The target was a probable endolytic peptidoglycan transglycosylase, RlpA, from Actinomadura craniellae, or possibly one domain of it. The site was built mostly of loops, with a few strand residues, and mixed exposed aromatic rings with acidic and basic side chains. The binder was an antibody Fv. All structures and binding effects here were computed rather than measured, and could be mistaken.

Target sequence: MVAKPRKPPSRYRVVRSGSCRASYYWEAQATASGERFDPNELTAAHRTLPLNSRVRVTNPGNGDSVVVRINDRGPFTGGRCLDLSRAAMSAIGGTSAGVIPVRYQLLGRT

Starting heavy (HC) and light (LC) variable domains: VH: EVQLQESGAELVRPGTSVKMSCKAAGYSFAFSGIGWVKQRPGHGLEWIGDIFPIDGEANYNEKFKGKATLTADTSSSTAYMQLSSLTSEDSALYYCARALRRSGSPFGYWGQGTLVTVSA VL: DIVMTQSPASLSASVGETVTITCRASENIDKFLTWYQQKQGKSPQLLVYNANLLAEGVPSRFSGSGSGTQFSLKINSLQPEDFGSYYCQHLGINSWTFGTGTKLEIK

In silico complex, binder last:
Amino acid sequence: MVAKPRKPPSRYRVVRSGSCRASYYWEAQATASGERFDPNELTAAHRTLPLNSRVRVTNPGNGDSVVVRINDRGPFTGGRCLDLSRAAMSAIGGTSAGVIPVRYQLLGRT
Amino acid sequence: EVQLQESGAELVRPGTSVKMSCKAAGYSFAFSGIGWVKQRPGHGLEWIGDIFPIDGEANYNEKFKGKATLTADTSSSTAYMQLSSLTSEDSALYYCARALRRSGSPFGYWGQGTLVTVSA
Amino acid sequence: DIVMTQSPASLSASVGETVTITCRASENIDKFLTWYQQKQGKSPQLLVYNANLLAEGVPSRFSGSGSGTQFSLKINSLQPEDFGSYYCQHLGINSWTFGTGTKLEIK
Repeated sequence: MVAKPRKPPSRYRVVRSGSCRASYYWEAQATASGERFDPNELTAAHRTLPLNSRVRVTNPGNGDSVVVRINDRGPFTGGRCLDLSRAAMSAIGGTSAGVIPVRYQLLGRT
Repeated sequence: EVQLQESGAELVRPGTSVKMSCKAAGYSFAFSGIGWVKQRPGHGLEWIGDIFPIDGEANYNEKFKGKATLTADTSSSTAYMQLSSLTSEDSALYYCARALRRSGSPFGYWGQGTLVTVSA
Repeated sequence: DIVMTQSPASLSASVGETVTITCRASENIDKFLTWYQQKQGKSPQLLVYNANLLAEGVPSRFSGSGSGTQFSLKINSLQPEDFGSYYCQHLGINSWTFGTGTKLEIK
């Protein structure tokens, strides 16, 4: 009995999740992945999530989400675990507040 | 361009307090961390703590808890450090420094330092 | 608290020489290690972060390496402007310890 696989729409499964506070940054410099930081790309820094992984970040205050690629390391404070690019933070409505609570989901391919 | 201008030198007596300032320009002050670093001759650099101005969250080196108090005023783009119960061990040059891209990041931009001299 | 120990505490070298400064952490700090340069009478300046990434504007004669507990800063072909003090720093959760410092003097 062979299952009939459907080609799913482009989607991810959640491998790991968590919550913390996120801040953002926009100034150009090299990232931990070696690429040039571009504040208009949907990217983020995290201490331990794999470089080049995809992470869905949700602002629980408004329900907005964005998928970012991890390309950098940090932040190094106990209360924050994500630094988003300006574009990523703007996409979830957090730029005015500057630091917001978020939920995040490490995504893997199905 | 990022600029950090620290307040002028202080000559103070033991047992008093001093409050120094770090006025920022050339970037969005509220959204980048400001750290403070102590330098005494022959003792190198010591991290005192940092503050993230938009939410006022401060983190301290345990050695400086109770000694240093960090605040920030986003309307004037100015960070402050107050040192209390001054002793001769507090005589030092104090730098403010801005995180390169986020709170807890390496210090990419530094002020010129505020010299504090505690003298009986 | 993490202790960051640099060696040597001081060294003398001539323009054109290559020098290496080391920084040892008392426990594993991954690659969360930063290097600063402080010229006499000036504020510190960022040189290297994440152990091996050069800050913007830093000449390629500087290079950082290492992970875990042992790290190095190498300066190829010293220039007159390279003399001064060098500090490593660990960046950990609410623990941003500087190393003991290395003074690099002209011979």

Numbering runs sequentially along each chain, and residues without an HC or LC label are the target's. At the start, HC S28 and HC F31 lay against W26, while LC F32, LC L91 and LC I93 gathered around F76. HC D55, HC R98 and HC R102 formed salt bridges with R21, E27 and D72, respectively.

The first design combined HC F52Q with LC N50L. The CDR-H2 phenylalanine had rested on S23, R80 and V99, and the CDR-L2 asparagine had only grazed A32 and R73. The pair was predicted to improve binding and became the running best. HC Q52 kept the contact with R80, and LC L50 settled against R73, whose aliphatic stem plausibly suited a leucine. CDR-H3 also rearranged: HC R102 left D72 for S23 and the Y24 backbone, and HC R101 gained a hydrogen bond to the R73 backbone. Neither edit could be credited alone.

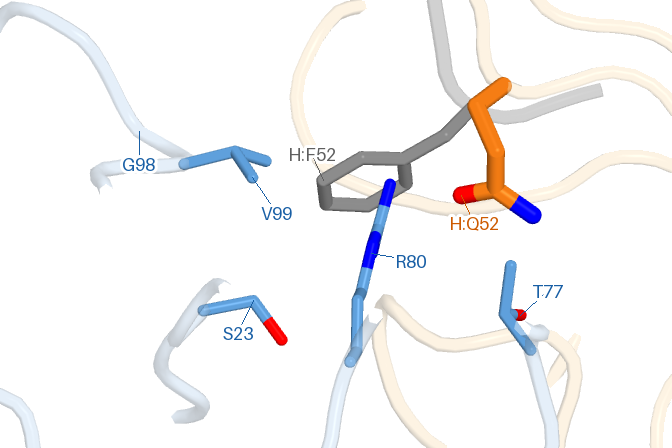
HC F52Q beside target S23, T77, R80, G98 and V99, with the old side chain gray, the new one orange and the target's residues blue. The close-ups each come from a single predicted structure, whose polar contacts are dashed; the description keeps to bonds found in a majority of the models.

HC L100N and LC E56L came next, replacing a CDR-H3 leucine that lay on Q29 and a CDR-L2 glutamate paired with R36. They left the Fv a much weaker binder in the model and were dropped. The asparagine scarcely reached Q29, and the new leucine found no stable partner. Losing either the nonpolar contact or the charge pair could have been responsible.

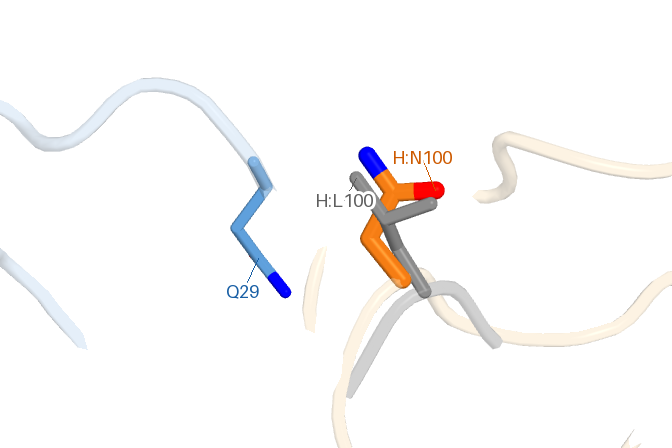
HC L100N with target Q29.

HC G104S added a side chain where CDR-H3 brushed past F76 and T77. As for this edit, the Fv was predicted to bind about as well as before, so glycine stayed. The serine hydrogen-bonded to T77 and the F76 backbone, but HC S103 lost its backbone bond to T77 and LC W96 its packing on F76. The gains and losses probably cancelled.

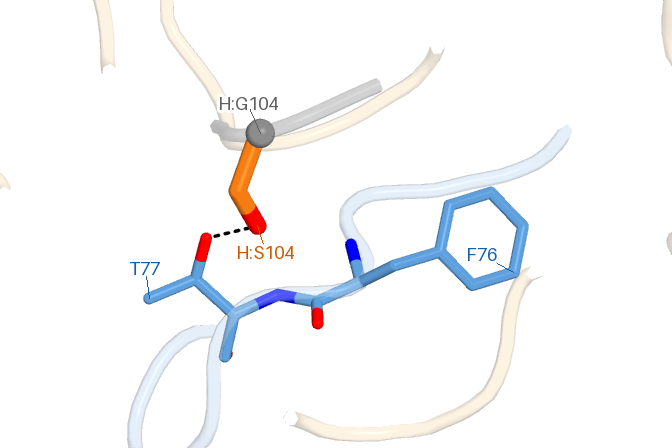
HC G104S with target F76 and T77.

LC Y49T/L53Y changed a framework tyrosine that hydrogen-bonded to the A30 backbone and a CDR-L2 leucine that sat on A30 and T31. The result was expected to be a poorer binder than the running best and was not kept. Threonine made no lasting contact, presumably being too short, while the new tyrosine lay on A30 and G34 instead of T31. Either change could have loosened the hold on this loop.

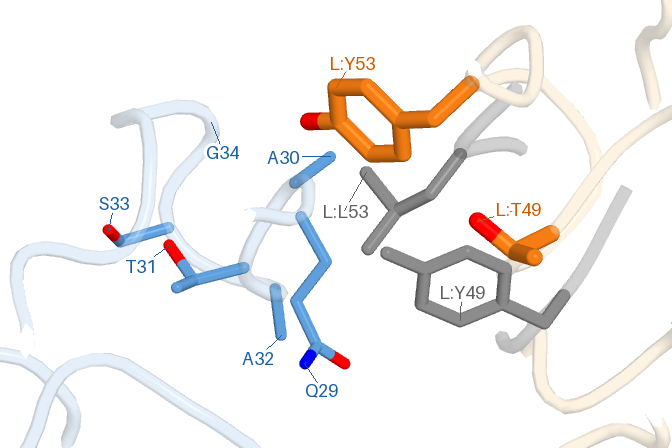
LC L53Y and LC Y49T along the target stretch from Q29 to G34.

LC N94T altered a CDR-L3 asparagine whose main chain bonded to that of F76 and whose side chain bonded to the G78 backbone. With this edit, the modelled association seemed to deteriorate, and asparagine was retained. Threonine held neither bond. Shorter and branched near the backbone, it may have both fallen short of G78 and disturbed the local main chain.

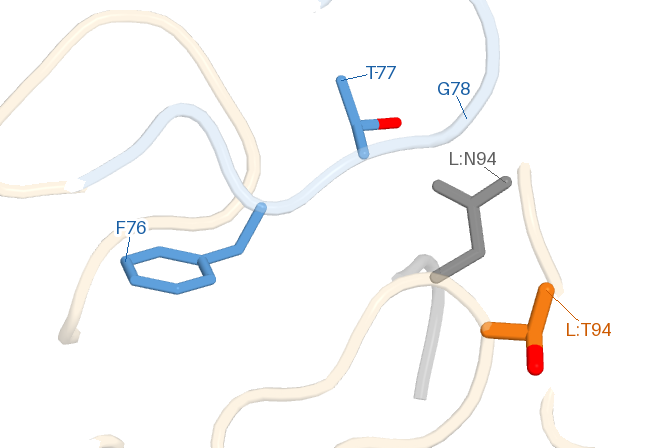
LC N94T with target F76, T77 and G78.

LC L53F returned to the leucine on A30 and T31, this time as a lone edit. The variant was computed to bind the target worse and was set aside. The ring lay on A32 and G34 instead, and HC R101 lost its bond to the R73 backbone. A flat aromatic apparently could not fill the spot that leucine had occupied.

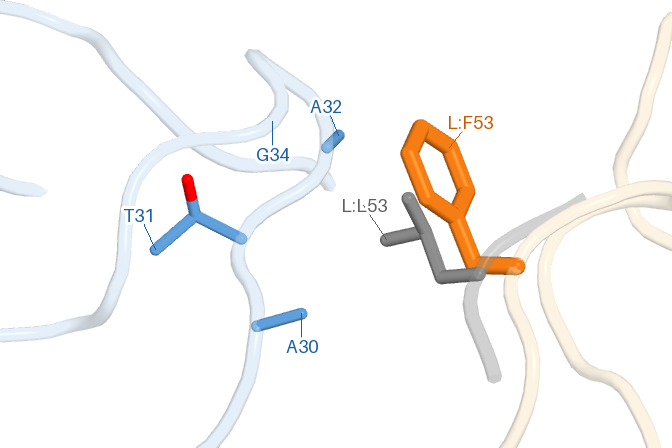
LC L53F with target A30, T31, A32 and G34.

LC L53T put a small polar residue in place of the same leucine. It was predicted to weaken binding greatly, so leucine stayed. Threonine kept no stable contact with the target. Together with the aromatic variants, this suggested that the patch at A30 and T31 suited a medium-sized aliphatic side chain.

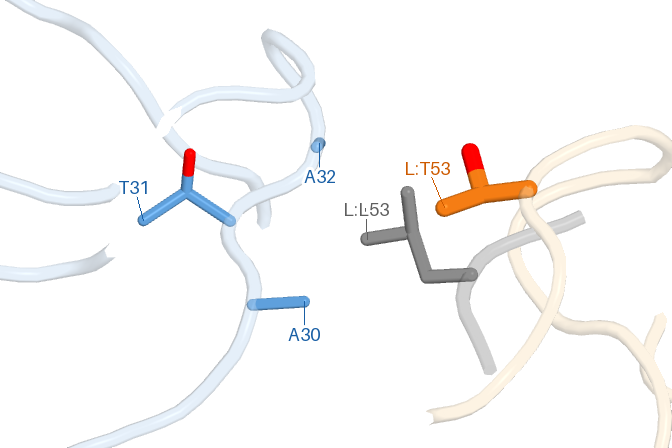
LC L53T with target A30, T31 and A32.

HC E57D shortened a CDR-H2 glutamate that formed a salt bridge with R21. It left the Fv an about equally good binder by prediction and was not adopted. Aspartate no longer engaged R21, so that bridge seemed dispensable, perhaps because nearby HC D55 could also pair with the arginine.

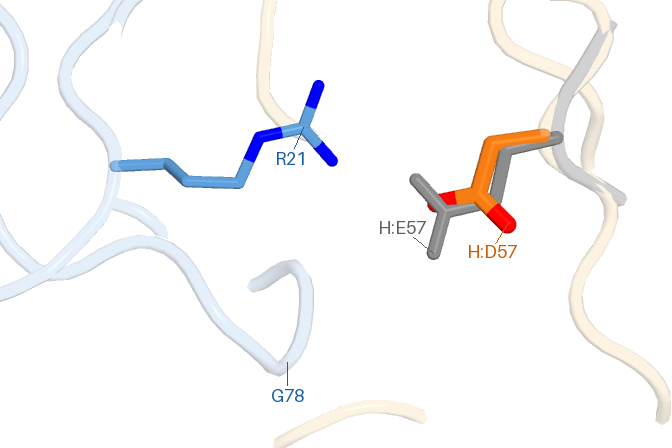
HC E57D with target R21 and G78.

HC R102G removed a CDR-H3 side chain that lay on S23, Y24 and G98 and hydrogen-bonded to the backbones of the latter two. Here the Fv ended up binding better in the model, and this became the running best. Glycine only skimmed the surface, but HC Q52 gained a hydrogen bond to R80 and HC S103 packed against it. Despite its contacts, the arginine may have crowded the loop or placed a positive charge too near R80.

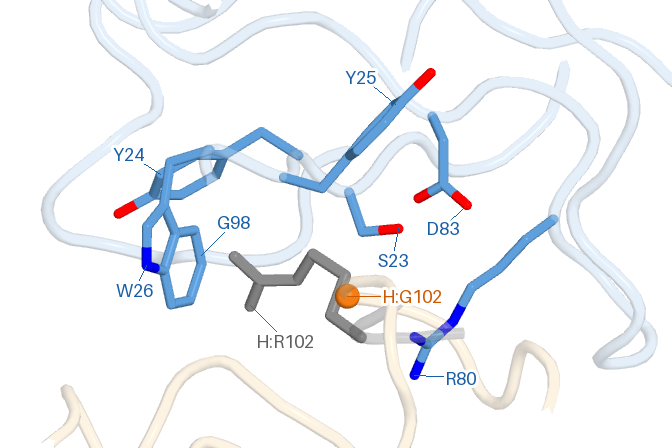
HC R102G with target S23, Y24, Y25, W26, R80, D83 and G98.

HC R98K exchanged one basic residue for another at the base of CDR-H3, where the arginine paired with E27. This gave what was predicted to be a better binder than the running best, and it was carried forward. Lysine preserved the salt bridge. HC S103 now hydrogen-bonded to R80 through both side chain and backbone, and HC N59 reached T77, although HC Q52 left R80 and HC L100 left Q29. The slimmer lysine may have let the loop seat differently, but its own contacts did not explain the gain.

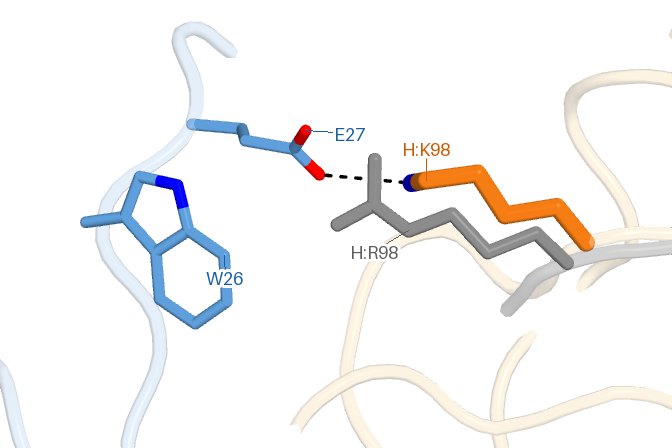
HC R98K with target W26 and E27.

HC G104S was then tried in this new background, where the glycine made a main-chain hydrogen bond with F76. With serine, the predicted association seemed to deteriorate, and the edit was dropped. It only grazed T77, and the bonds from HC S103 to R80 and from HC N59 to T77 disappeared. An edit tolerated earlier had become costly, probably because the reseated loop relied on glycine's small size or backbone freedom.

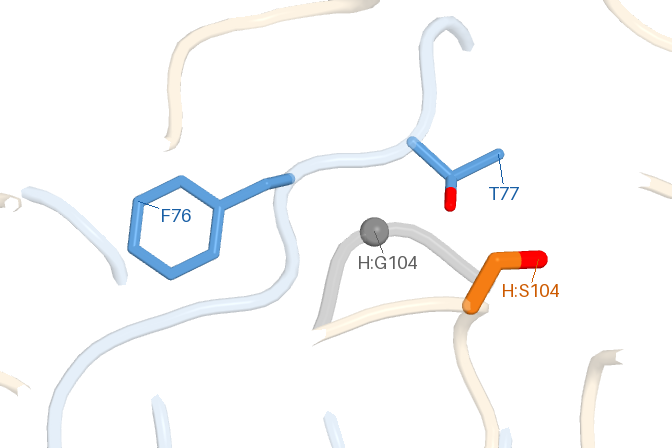
HC G104S with target F76 and T77.

HC S32Y/G102Y put rings in place of a CDR-H1 serine that just reached W26 and the glycine that just reached R80. The variant was predicted to bind worse and was not kept. HC Y32 lay on W26 and E27 and hydrogen-bonded to E27, while HC Y102 covered S23, Y24, G98 and V99, much as arginine had. Those added contacts did not explain the loss. Renewed crowding at HC 102 would fit the earlier result, though the edits were not separated.

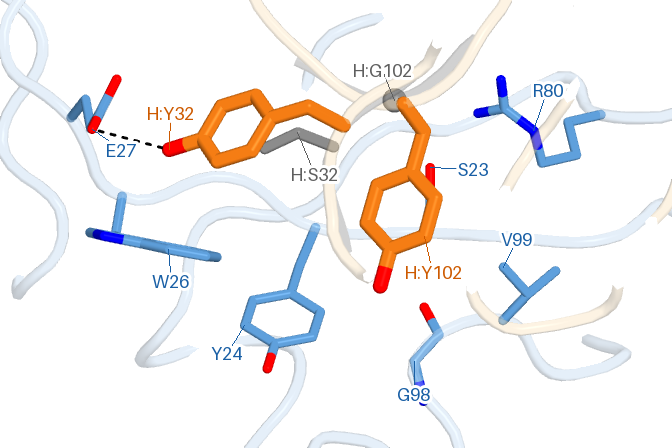
HC G102Y and HC S32Y with target S23, Y24, W26, E27, R80, G98 and V99.

HC G104M placed a long hydrophobic side chain on the glycine that bonded to the F76 backbone. It was predicted to weaken binding sharply and was discarded. Methionine made only a backbone bond to T77, and HC S103 and HC N59 lost the same bonds as with serine. The heavier penalty for the larger residue suggested that there was little room here.

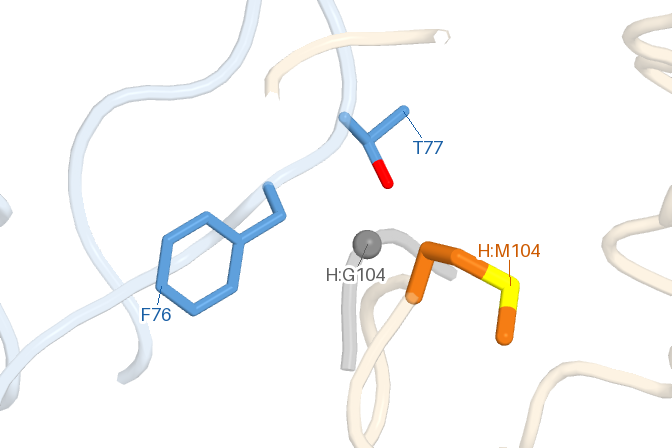
HC G104M with target F76 and T77.

HC S32Q changed only the serine at the edge of W26. It left the Fv about as good a binder in the model, and serine was retained. Glutamine lay against W26 and hydrogen-bonded to E27, but these contacts may have only repaid the cost of desolvating and ordering a flexible side chain.

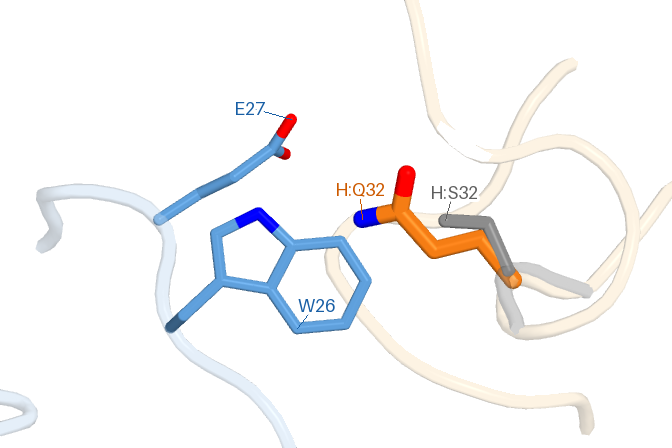
HC S32Q with target W26 and E27.

HC R101L replaced a CDR-H3 arginine that lay on Y25, hydrogen-bonded to Q29 and the R73 backbone, and formed salt bridges with D72 and D83. The Fv was predicted to bind far worse, so arginine stayed. Leucine kept only the contact with Y25. Nonpolar packing apparently could not replace a guanidinium group that satisfied the acids and polar groups around it.

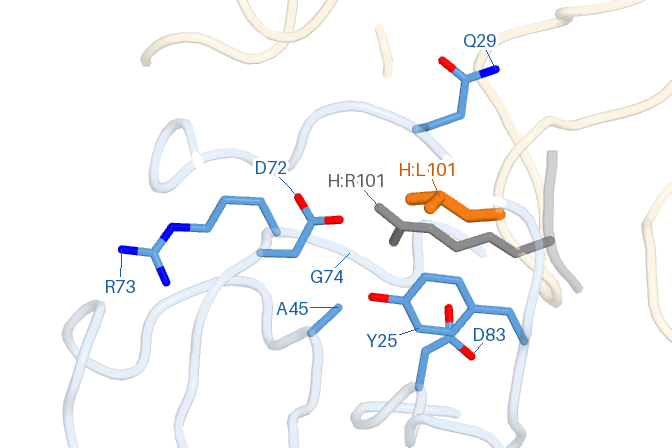
HC R101L with target Y25, Q29, A45, D72, R73, G74 and D83.

HC R101W put an indole in place of that same arginine between Y25, D72 and D83. This was expected to be a far poorer binder than the running best and was rejected. The complex could not be modelled reliably, so no new contacts could be assigned. Like leucine, tryptophan offered the aspartates no positive charge, and its bulk may have added to the problem.

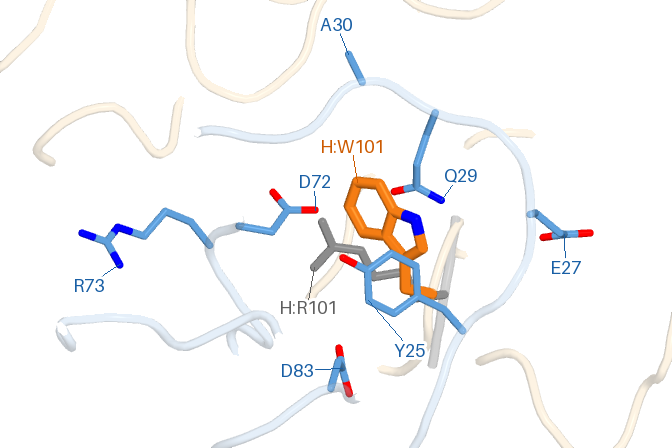
HC R101W laid onto the earlier design's pose, with target Y25, E27, Q29, A30, D72, R73 and D83.

The best design overall carried HC F52Q/R98K/R102G and LC N50L. It was predicted to bind far better than the starting Fv, with a confidently modelled interface.

Final sequences: VH: EVQLQESGAELVRPGTSVKMSCKAAGYSFAFSGIGWVKQRPGHGLEWIGDIQPIDGEANYNEKFKGKATLTADTSSSTAYMQLSSLTSEDSALYYCAKALRGSGSPFGYWGQGTLVTVSA VL: DIVMTQSPASLSASVGETVTITCRASENIDKFLTWYQQKQGKSPQLLVYLANLLAEGVPSRFSGSGSGTQFSLKINSLQPEDFGSYYCQHLGINSWTFGTGTKLEIK

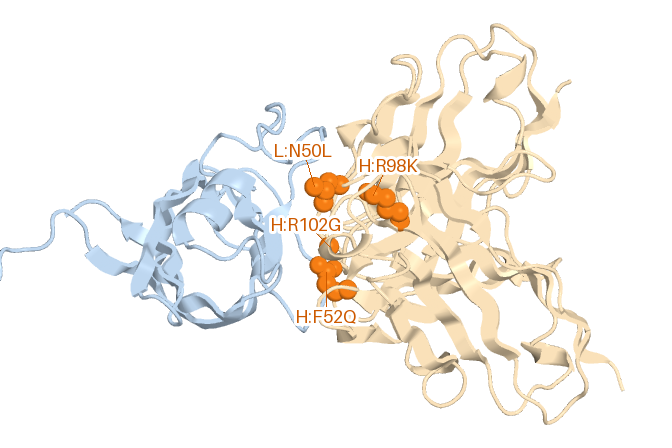
The whole final complex, with the target pale blue, the binder pale orange and the side chains that differ from the start shown as orange spheres.

Taken together, the predictions favored an arginine at HC 101 to meet D72 and D83 while lying on Y25. Around it they favored a compact CDR-H3, with lysine at HC 98 facing E27 and glycines at HC 102 and HC 104 flanking the serine that bonded to R80. On the light chain, they favored leucine at LC 53 against A30 and T31, and asparagine at LC 94 beside the loop from F76 to G78. Hydrophobic residues covered the target's rings, with HC F31 on Y24 and W26 and with LC F32, LC L50, LC L91, LC I93 and LC W96 around F76, though none was tested alone. HC L100, LC Y49 and LC E56 seemed prudent to keep, having been changed only in unfavorable pairs, whereas HC 32 and HC 57 tolerated modest polar changes. The predictions argued against uncharged residues at HC 101, bulk at HC 102 or HC 104, and rings or small polar residues at LC 53, and showed that extra contacts alone need not make a better design.